Mutating an antibody Fv against an XkdN-like tail assembly chaperone

A glutamate projected from a target helix beside a patch of nonpolar side chains, offering a binder hydrogen bonds and hydrophobic packing in one spot. It belonged to an XkdN-like tail assembly chaperone from Paenibacillaceae, possibly represented here by a single domain. All structures and binding outcomes below were computed, and none was measured.

Target sequence: MTEVHQETLLRKLLDTEMRPEKKLWMKRFDAEFHIQALDGKTINRIREQASYPTRNGKQVDEEKFGALLIEKACLVPDWTDKALLDAFGPTPTDVIQKRLLAGEIVRLTGDILQLSGFGDEEEAVEEAKN

Starting Fv: VH: EVQLVESGGGVVQPGGSLRLSCAASGFTSRNYGMSWIRQAPGKGLEWVSGIFSILGNIYYRDSVKGRFTISRDNSRKTLYLQMNSLRAEDTAVYYCARSKSVLFLFFTLDYWGQGTTVTVSS VL: DIVMTQTPLSLPVTPGEPASISCRSNQDLSLDDELTLLEWYLQKPGQSPRLLIYKASNRYSGVPDRFSGSGAGTDFTLRISRVEAEDVGVYYCMQSVKHPATFGQGTKVDIK

This is the structural model for those sequences.
Amino acid sequence: MTEVHQETLLRKLLDTEMRPEKKLWMKRFDAEFHIQALDGKTINRIREQASYPTRNGKQVDEEKFGALLIEKACLVPDWTDKALLDAFGPTPTDVIQKRLLAGEIVRLTGDILQLSGFGDEEEAVEEAKN
Amino acid sequence: EVQLVESGGGVVQPGGSLRLSCAASGFTSRNYGMSWIRQAPGKGLEWVSGIFSILGNIYYRDSVKGRFTISRDNSRKTLYLQMNSLRAEDTAVYYCARSKSVLFLFFTLDYWGQGTTVTVSS
Amino acid sequence: DIVMTQTPLSLPVTPGEPASISCRSNQDLSLDDELTLLEWYLQKPGQSPRLLIYKASNRYSGVPDRFSGSGAGTDFTLRISRVEAEDVGVYYCMQSVKHPATFGQGTKVDIK
């Protein structure tokens, strides 16, 4: 690895703003949502936050998981906005669950996970070529 | 390339047990779901059970709940179906299939194995 | 359980002519205005099923463009614009909106 290649790679690894981002048209709102990738540590923490015990071990509350994932990954809209929290809160996850349709939560969650490295292998290979 | 290979089928008497295996290769499993689908002789397709990759939640159709147990060994890239208290109506070819999954939903059973035959008869 | 009903159950076809298969569900399969979890599969004789159409109208990779899906809500159609001999087999629709996922009864397509 040349010194120039190593320095460029190190700079990218140090840049916390190098997370992949994506803009999504949300037809019902006639607006763009803006999401970013999450790292594995954040996703694991969200899974634990959404987990509940059962007689057969822990299970994940899937609706809560999706809402927490959207809260953390979504740059636009800002789900912590005071007007939203006052109207549909008290938490950002309450707002998300009250204002988004199930299909919208599924699509956003799918895109966030794909952006975070849980995508189709064919798509991942295509991205690596670029 | 994605490959799914089922094994463990056979002939058993009613009340018996079998363990099916599905060896998976050629993909990163963490954002994929896996399902068992069966087909009785001369009949249509019937979804039996599934496990979703990131959340680990497991689902069964009612007719097998309590008798069948789906599990996955990620280190061996193998999906299992433990079938207990087998009945004649469980006679079928059993396929494993891969899907994308998000929350409680799965999409696109895009790769299927060749199937393994289970026959339950006295 | 969501009941999926296919018609016809048997469809003799002449190569080169169009064919259509209907699938009806007893519940709405839409999760929003862009996400409808209705899929079509083909099981050729002696083979495992293969995915043809997902989300009601999207062709899966490698599926010929003579196959198309349409429909919304509870009524869906698979069309083959010009049937070829290799298209024989049993076609299934499937919903995955609610557990358990359920298939239609199948439509057997055969050459006349």

Binder residues carry HC or LC, for heavy or light chain, and are numbered sequentially along each chain; residues without a prefix are the target's. The glutamate was Glu62. In the starting model, HC CDR2 and CDR3 surrounded it, HC CDR1 lay along Phe118 to Glu121, and LC CDR1 met the helix bearing Val106 and Arg107. Each mutant was built from, and compared with, the best design so far, called the incumbent.

The first mutant combined HC Y111Q and LC D32Y. HC Tyr111 had only grazed Glu122, whereas LC Asp32 had formed a salt bridge with Arg107 and a hydrogen bond to the Glu104 backbone. The change was predicted to hurt binding. LC Tyr32 rested against Gly103 and Arg107 but made neither polar bond, HC Gln111 had no steady contact, and the Fv shifted. Losing the charge pair was a plausible cause, though the mutations were not separated.

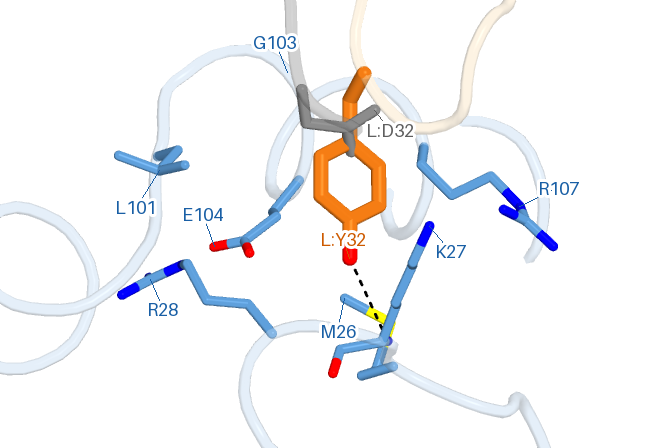
LC D32Y near Gly103, Glu104 and Arg107, with the old side chain gray, the new one orange and target residues blue. The close-ups each come from a single predicted structure, whose polar contacts are dashed; a bond that most other predictions lack is treated as absent in the text.

HC Y59F was paired with LC L35S. HC Tyr59, in CDR2, had hydrogen-bonded to Glu62, and LC Leu35 had lain against Val106. Due to these mutations, the predicted interaction was severely undermined, and no reliable complex emerged. Phenylalanine lacks the bonding hydroxyl and serine offers little nonpolar surface, so either could have been responsible.

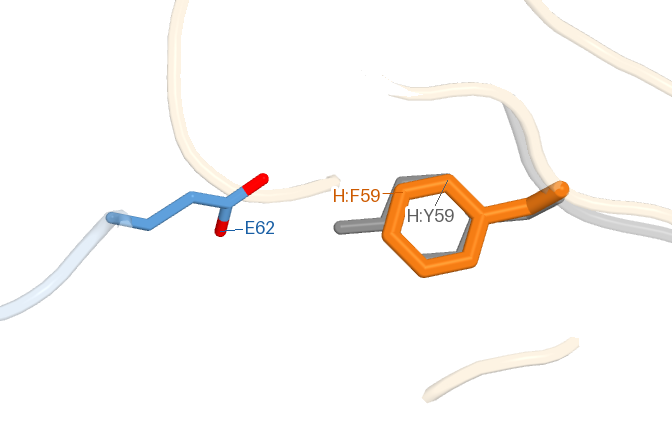
HC Y59F beside Glu62.

Next came HC L55T with HC F104E. HC Leu55 had touched Val60, Glu62 and Phe65, while HC Phe104, in CDR3, had packed against Glu62 and bonded to it through the backbone. Predicted binding was, tentatively, unchanged. In a shifted pose, HC Thr55 retained Val60 and Phe65, and HC Glu104 brought its negative charge close to Glu62. LC Glu34 gained a salt bridge with Lys27, perhaps offsetting that repulsion.

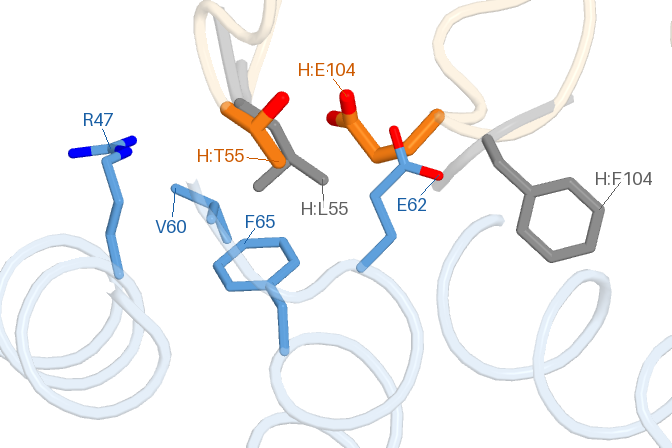
HC L55T and HC F104E with Arg47, Val60, Glu62 and Phe65.

HC N57Y accompanied LC L35I. HC Asn57 had hydrogen-bonded to both Glu62 and the Val60 backbone, and LC Leu35 had contacted Val106. With these mutations, predicted binding weakened sharply, and the Fv could not be placed with confidence. A bulky ring may have been unable to reproduce the amide's bonds, although the reshaped LC side chain could also have mattered.

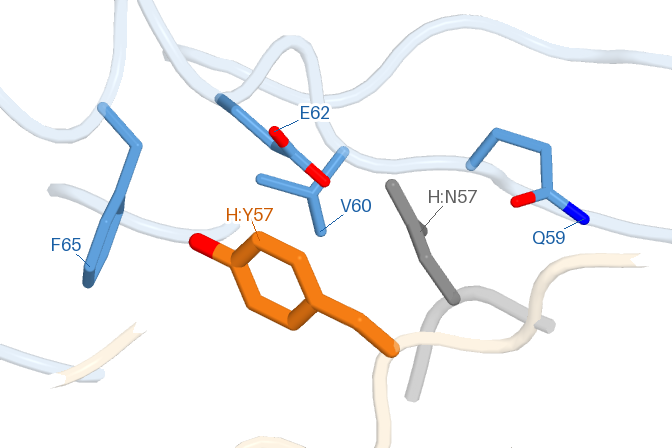
HC N57Y near Gln59, Val60, Glu62 and Phe65.

HC L55T was then made alone, replacing the leucine that met Val60, Glu62 and Phe65. After this mutation, the binder showed a predicted gain in affinity and became the incumbent. HC Thr55 kept Val60 and Phe65 but no longer pressed on Glu62; HC Ile54 reached Phe65, and HC Tyr32 gained contacts with Glu121 and Glu122. A smaller, more polar residue probably suited the carboxylate's surroundings. By comparison, HC F104E appeared to have cancelled this benefit in the earlier pair.

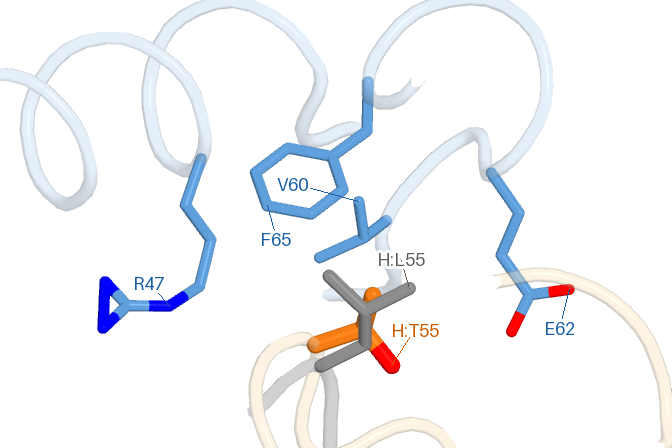
HC L55T with Arg47, Val60, Glu62 and Phe65.

On this background, HC N31P was combined with HC N57H. HC Asn31 had touched Phe118 and hydrogen-bonded to Glu121, while HC Asn57 still linked Val60 and Glu62. For predicted binding, the pair was strongly detrimental, leaving no trustworthy pose. Proline cannot donate a hydrogen bond and restricts the backbone, and histidine again put a ring at HC position 57. Neither could be singled out.

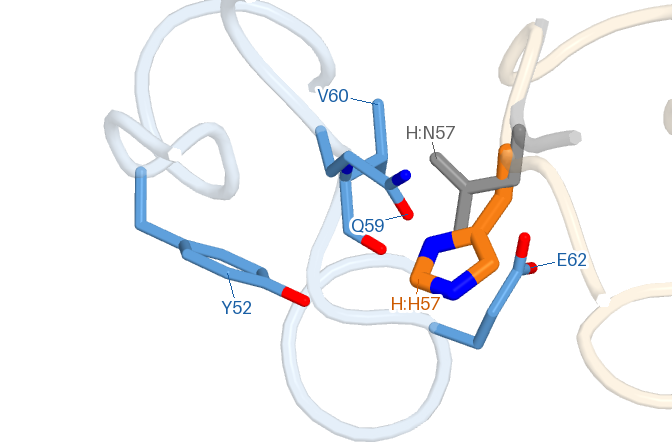
HC N57H near Tyr52, Gln59, Val60 and Glu62.

HC Y59H and LC D32E altered the tyrosine bonded to Glu62 and the aspartate paired with Arg107. The change was predicted to hurt binding greatly. HC His59 preserved the Glu62 bond, but LC Glu32 lost the salt bridge and lay against the like-charged Glu104. HC CDR1 also lost bonds to Glu121 and Glu122. One extra methylene may have misplaced the carboxylate, though the histidine could have contributed.

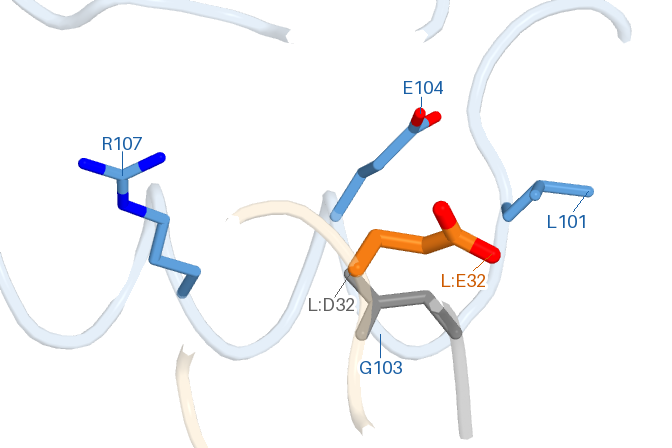
LC D32E with Leu101, Gly103, Glu104 and Arg107.

HC G26A added a methyl group to a CDR1 residue with no steady target contact. Due to this mutation, the modelled interaction was undermined. HC Ala26 made no contact either, but the pose moved, HC Thr28 lost its bonds to Glu121, and HC Arg30 left Phe118. Glycine may have permitted a loop shape that alanine disfavored.

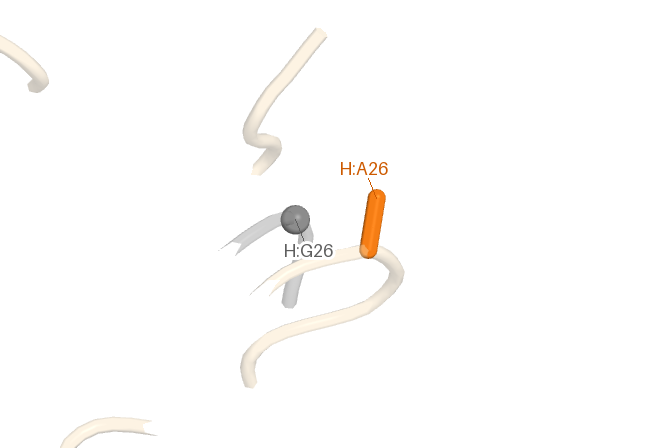
HC G26A, with no target residue near enough to draw.

LC L31I changed a residue whose backbone had hydrogen-bonded to that of Gly103. Predicted binding was, tentatively, reduced. LC Ile31 packed against Val106 but lacked the backbone bond, and LC Glu34 no longer packed on Arg107. Branching at the beta carbon may have disturbed the main chain's approach.

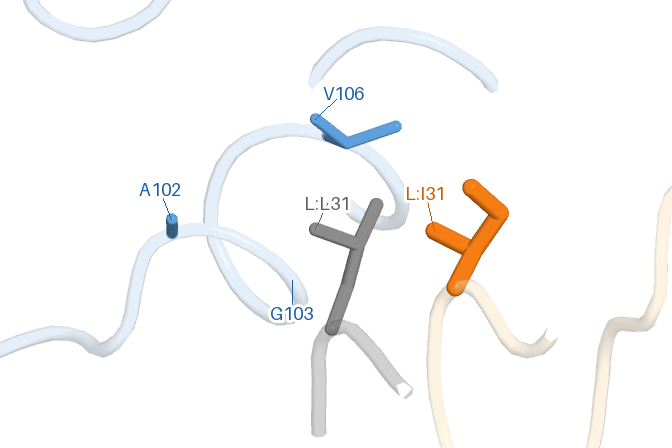
LC L31I beside Ala102, Gly103 and Val106.

HC F104L was joined by LC L31T. In the incumbent, HC Phe104 had lain against Glu63 and Val106, and LC Leu31 had bonded to Gly103. With these mutations, predicted binding weakened greatly. HC Leu104 merely brushed Glu62 and Phe65, while LC Thr31 had no steady contact. A second beta-branched residue had thus lost the Gly103 bond, and the missing aromatic surface may have added to the cost.

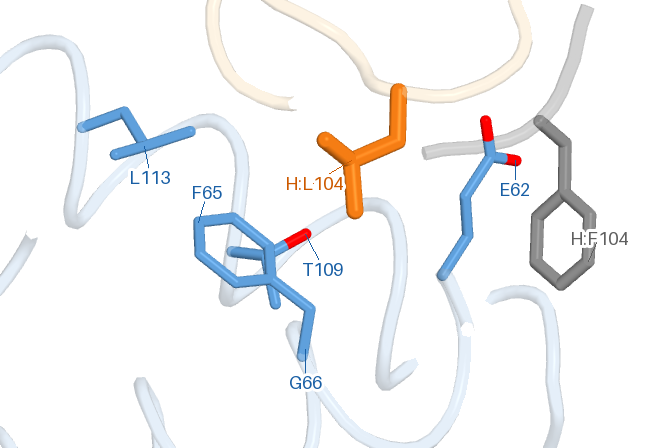
HC F104L near Glu62, Phe65, Gly66, Thr109 and Leu113, with the old binder laid onto the new pose.

Another mutant carried HC I54V and LC D32N. HC Ile54 had contacted Phe65 and Phe118 and bonded through its backbone to Arg47; LC Asp32 had paired with Arg107. After these mutations, the binder showed a predicted loss in affinity. HC Val54 kept its nonpolar partners and added Leu113, but lost Arg47. LC Asn32 bonded to the Ala102 and Gly103 backbones but could not form a salt bridge. That bridge had disappeared with tyrosine, glutamate and asparagine alike, suggesting that it mattered, although each came with a second mutation.

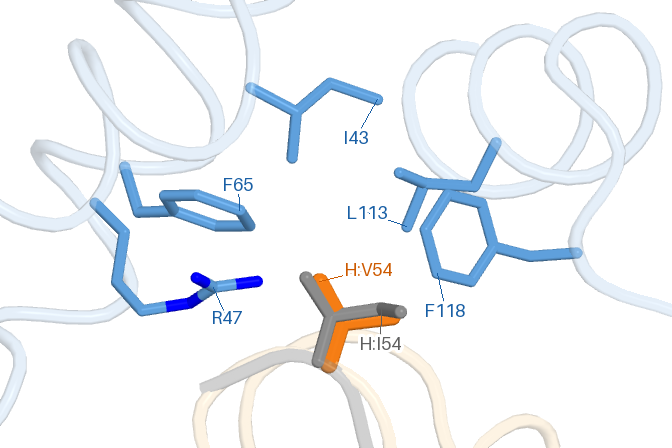
HC I54V among Ile43, Arg47, Phe65, Leu113 and Phe118.

HC Y32S removed a CDR1 tyrosine that had hydrogen-bonded to Asp120, Glu122 and the Glu121 backbone. For predicted binding, it was roughly neutral, and the incumbent stayed. HC Ser32 made no steady contact, but HC Arg98 formed a salt bridge with Asp120. This acidic stretch apparently could exchange one partner for another.

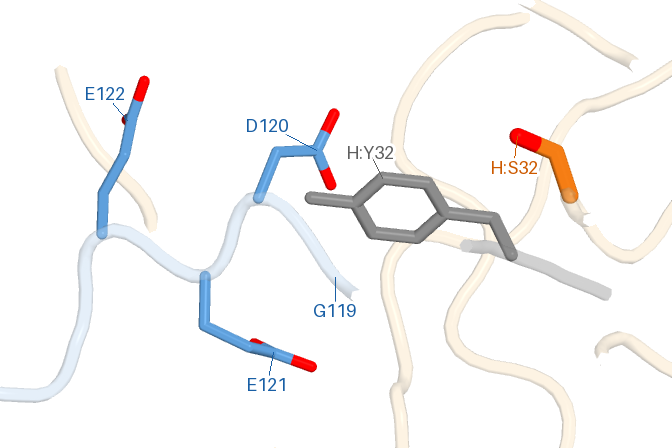
HC Y32S beside Gly119, Asp120, Glu121 and Glu122.

HC S29F and HC L105R altered CDR1 and CDR3 residues that had no steady target contact in the incumbent. The change was predicted to help binding, and both mutations were carried forward. Neither new side chain settled against the target; HC Val102 gained Leu113, while a few other contacts lapsed. The contacts did not explain the gain. Altered loop shapes or added positive charge facing an acidic site were possibilities, and neither mutation could be credited alone.

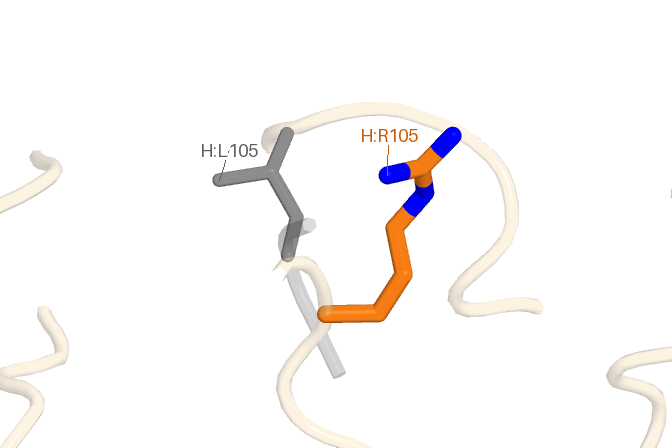
HC L105R, with no target residue near enough to draw.

LC D33E and LC A101P, in CDR1 and CDR3, also replaced residues lacking steady contacts. The predicted interaction was essentially undisturbed, and the pair was not retained. LC Glu33 just grazed Lys27 and LC Pro101 stayed clear of the target, consistent with peripheral positions.

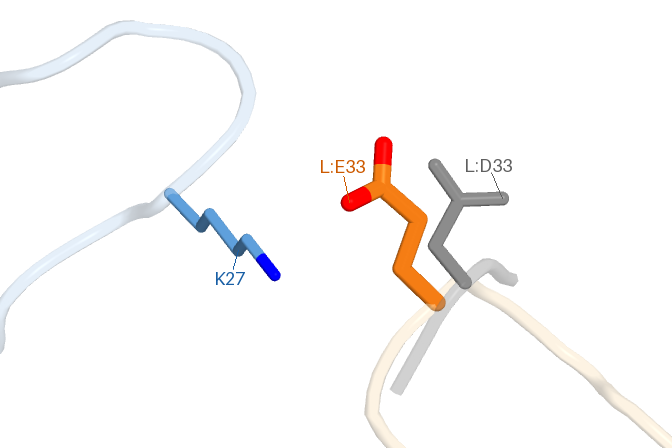
LC D33E near Lys27.

HC K100L replaced a CDR3 lysine that had formed a salt bridge with Asp120. Predicted binding was, tentatively, unchanged, so the lysine remained. HC Leu100 had no steady contact and the pose shifted. HC CDR1 lost contacts, but new CDR3 packing against Glu62, Phe65 and Val106 may have compensated.

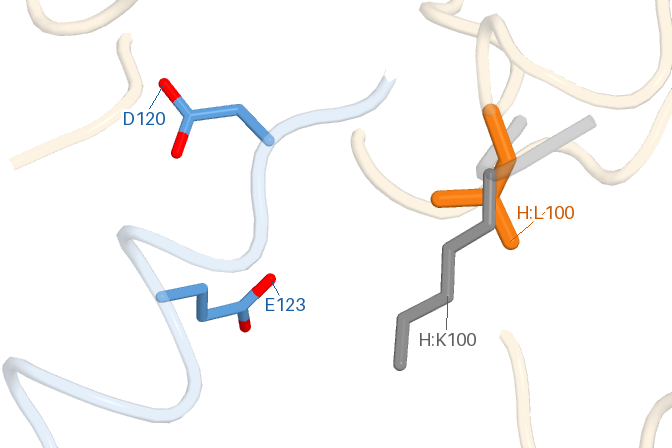
HC K100L near Asp120 and Glu123.

HC S101E put a negative charge on a CDR3 residue with no steady target contact. With this mutation, predicted binding weakened. HC Glu101 found no partner, and the Fv shifted, gaining CDR3 packing while HC Arg30 and HC Asn31 left Phe118. Longer-range repulsion from the acidic site was possible, but no direct contact showed it.

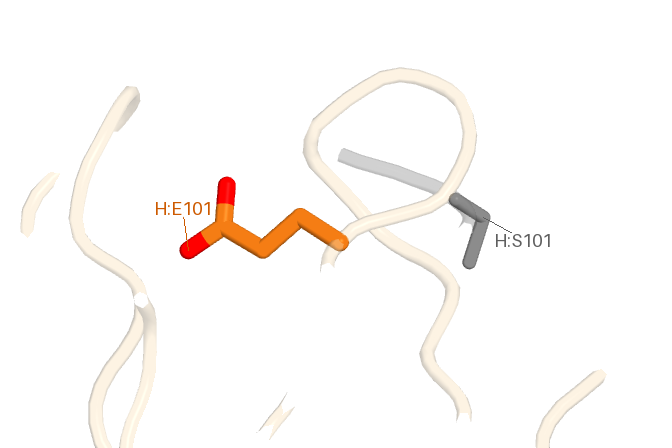
HC S101E, with no target residue near enough to draw.

The best design therefore carried HC S29F, HC L55T and HC L105R. It was predicted to bind far better than the starting Fv, with moderate confidence in the modelled interface.

Final Fv: VH: EVQLVESGGGVVQPGGSLRLSCAASGFTFRNYGMSWIRQAPGKGLEWVSGIFSITGNIYYRDSVKGRFTISRDNSRKTLYLQMNSLRAEDTAVYYCARSKSVLFRFFTLDYWGQGTTVTVSS VL: DIVMTQTPLSLPVTPGEPASISCRSNQDLSLDDELTLLEWYLQKPGQSPRLLIYKASNRYSGVPDRFSGSGAGTDFTLRISRVEAEDVGVYYCMQSVKHPATFGQGTKVDIK

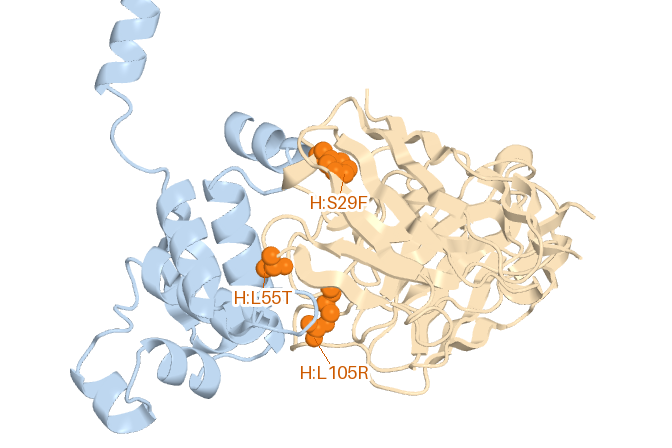
The final complex, with the target pale blue, the binder pale orange and side chains differing from the start as orange spheres.

Around Glu62, the predictions favored threonine at HC 55, a compact amide at HC 57 to bond the Val60 backbone, and a hydrogen-bonding tyrosine at HC 59. Nonpolar HC Ile54, HC Val102, HC Leu103 and HC Phe104 together covered Phe65, Val106, Leu113 and Phe118. On the other side, the models favored LC Leu31 for its Gly103 backbone bond, LC Leu35 against Val106, and acidic LC Asp32 and LC Glu34 around Arg107. HC Thr28 and HC Asn31 held the Gly119 to Glu121 stretch, whereas HC Tyr32 and HC Lys100 were individually replaceable. Away from direct contact, HC Gly26 and the pair HC Phe29 and HC Arg105 were preferred.

The predictions argued against new acidic residues at HC 101 or 104, rings at HC 57, beta-branching at LC 31, and changing the length or charge of LC Asp32. The warnings for HC 57 and LC 32 were less certain, since they rested entirely on double mutants.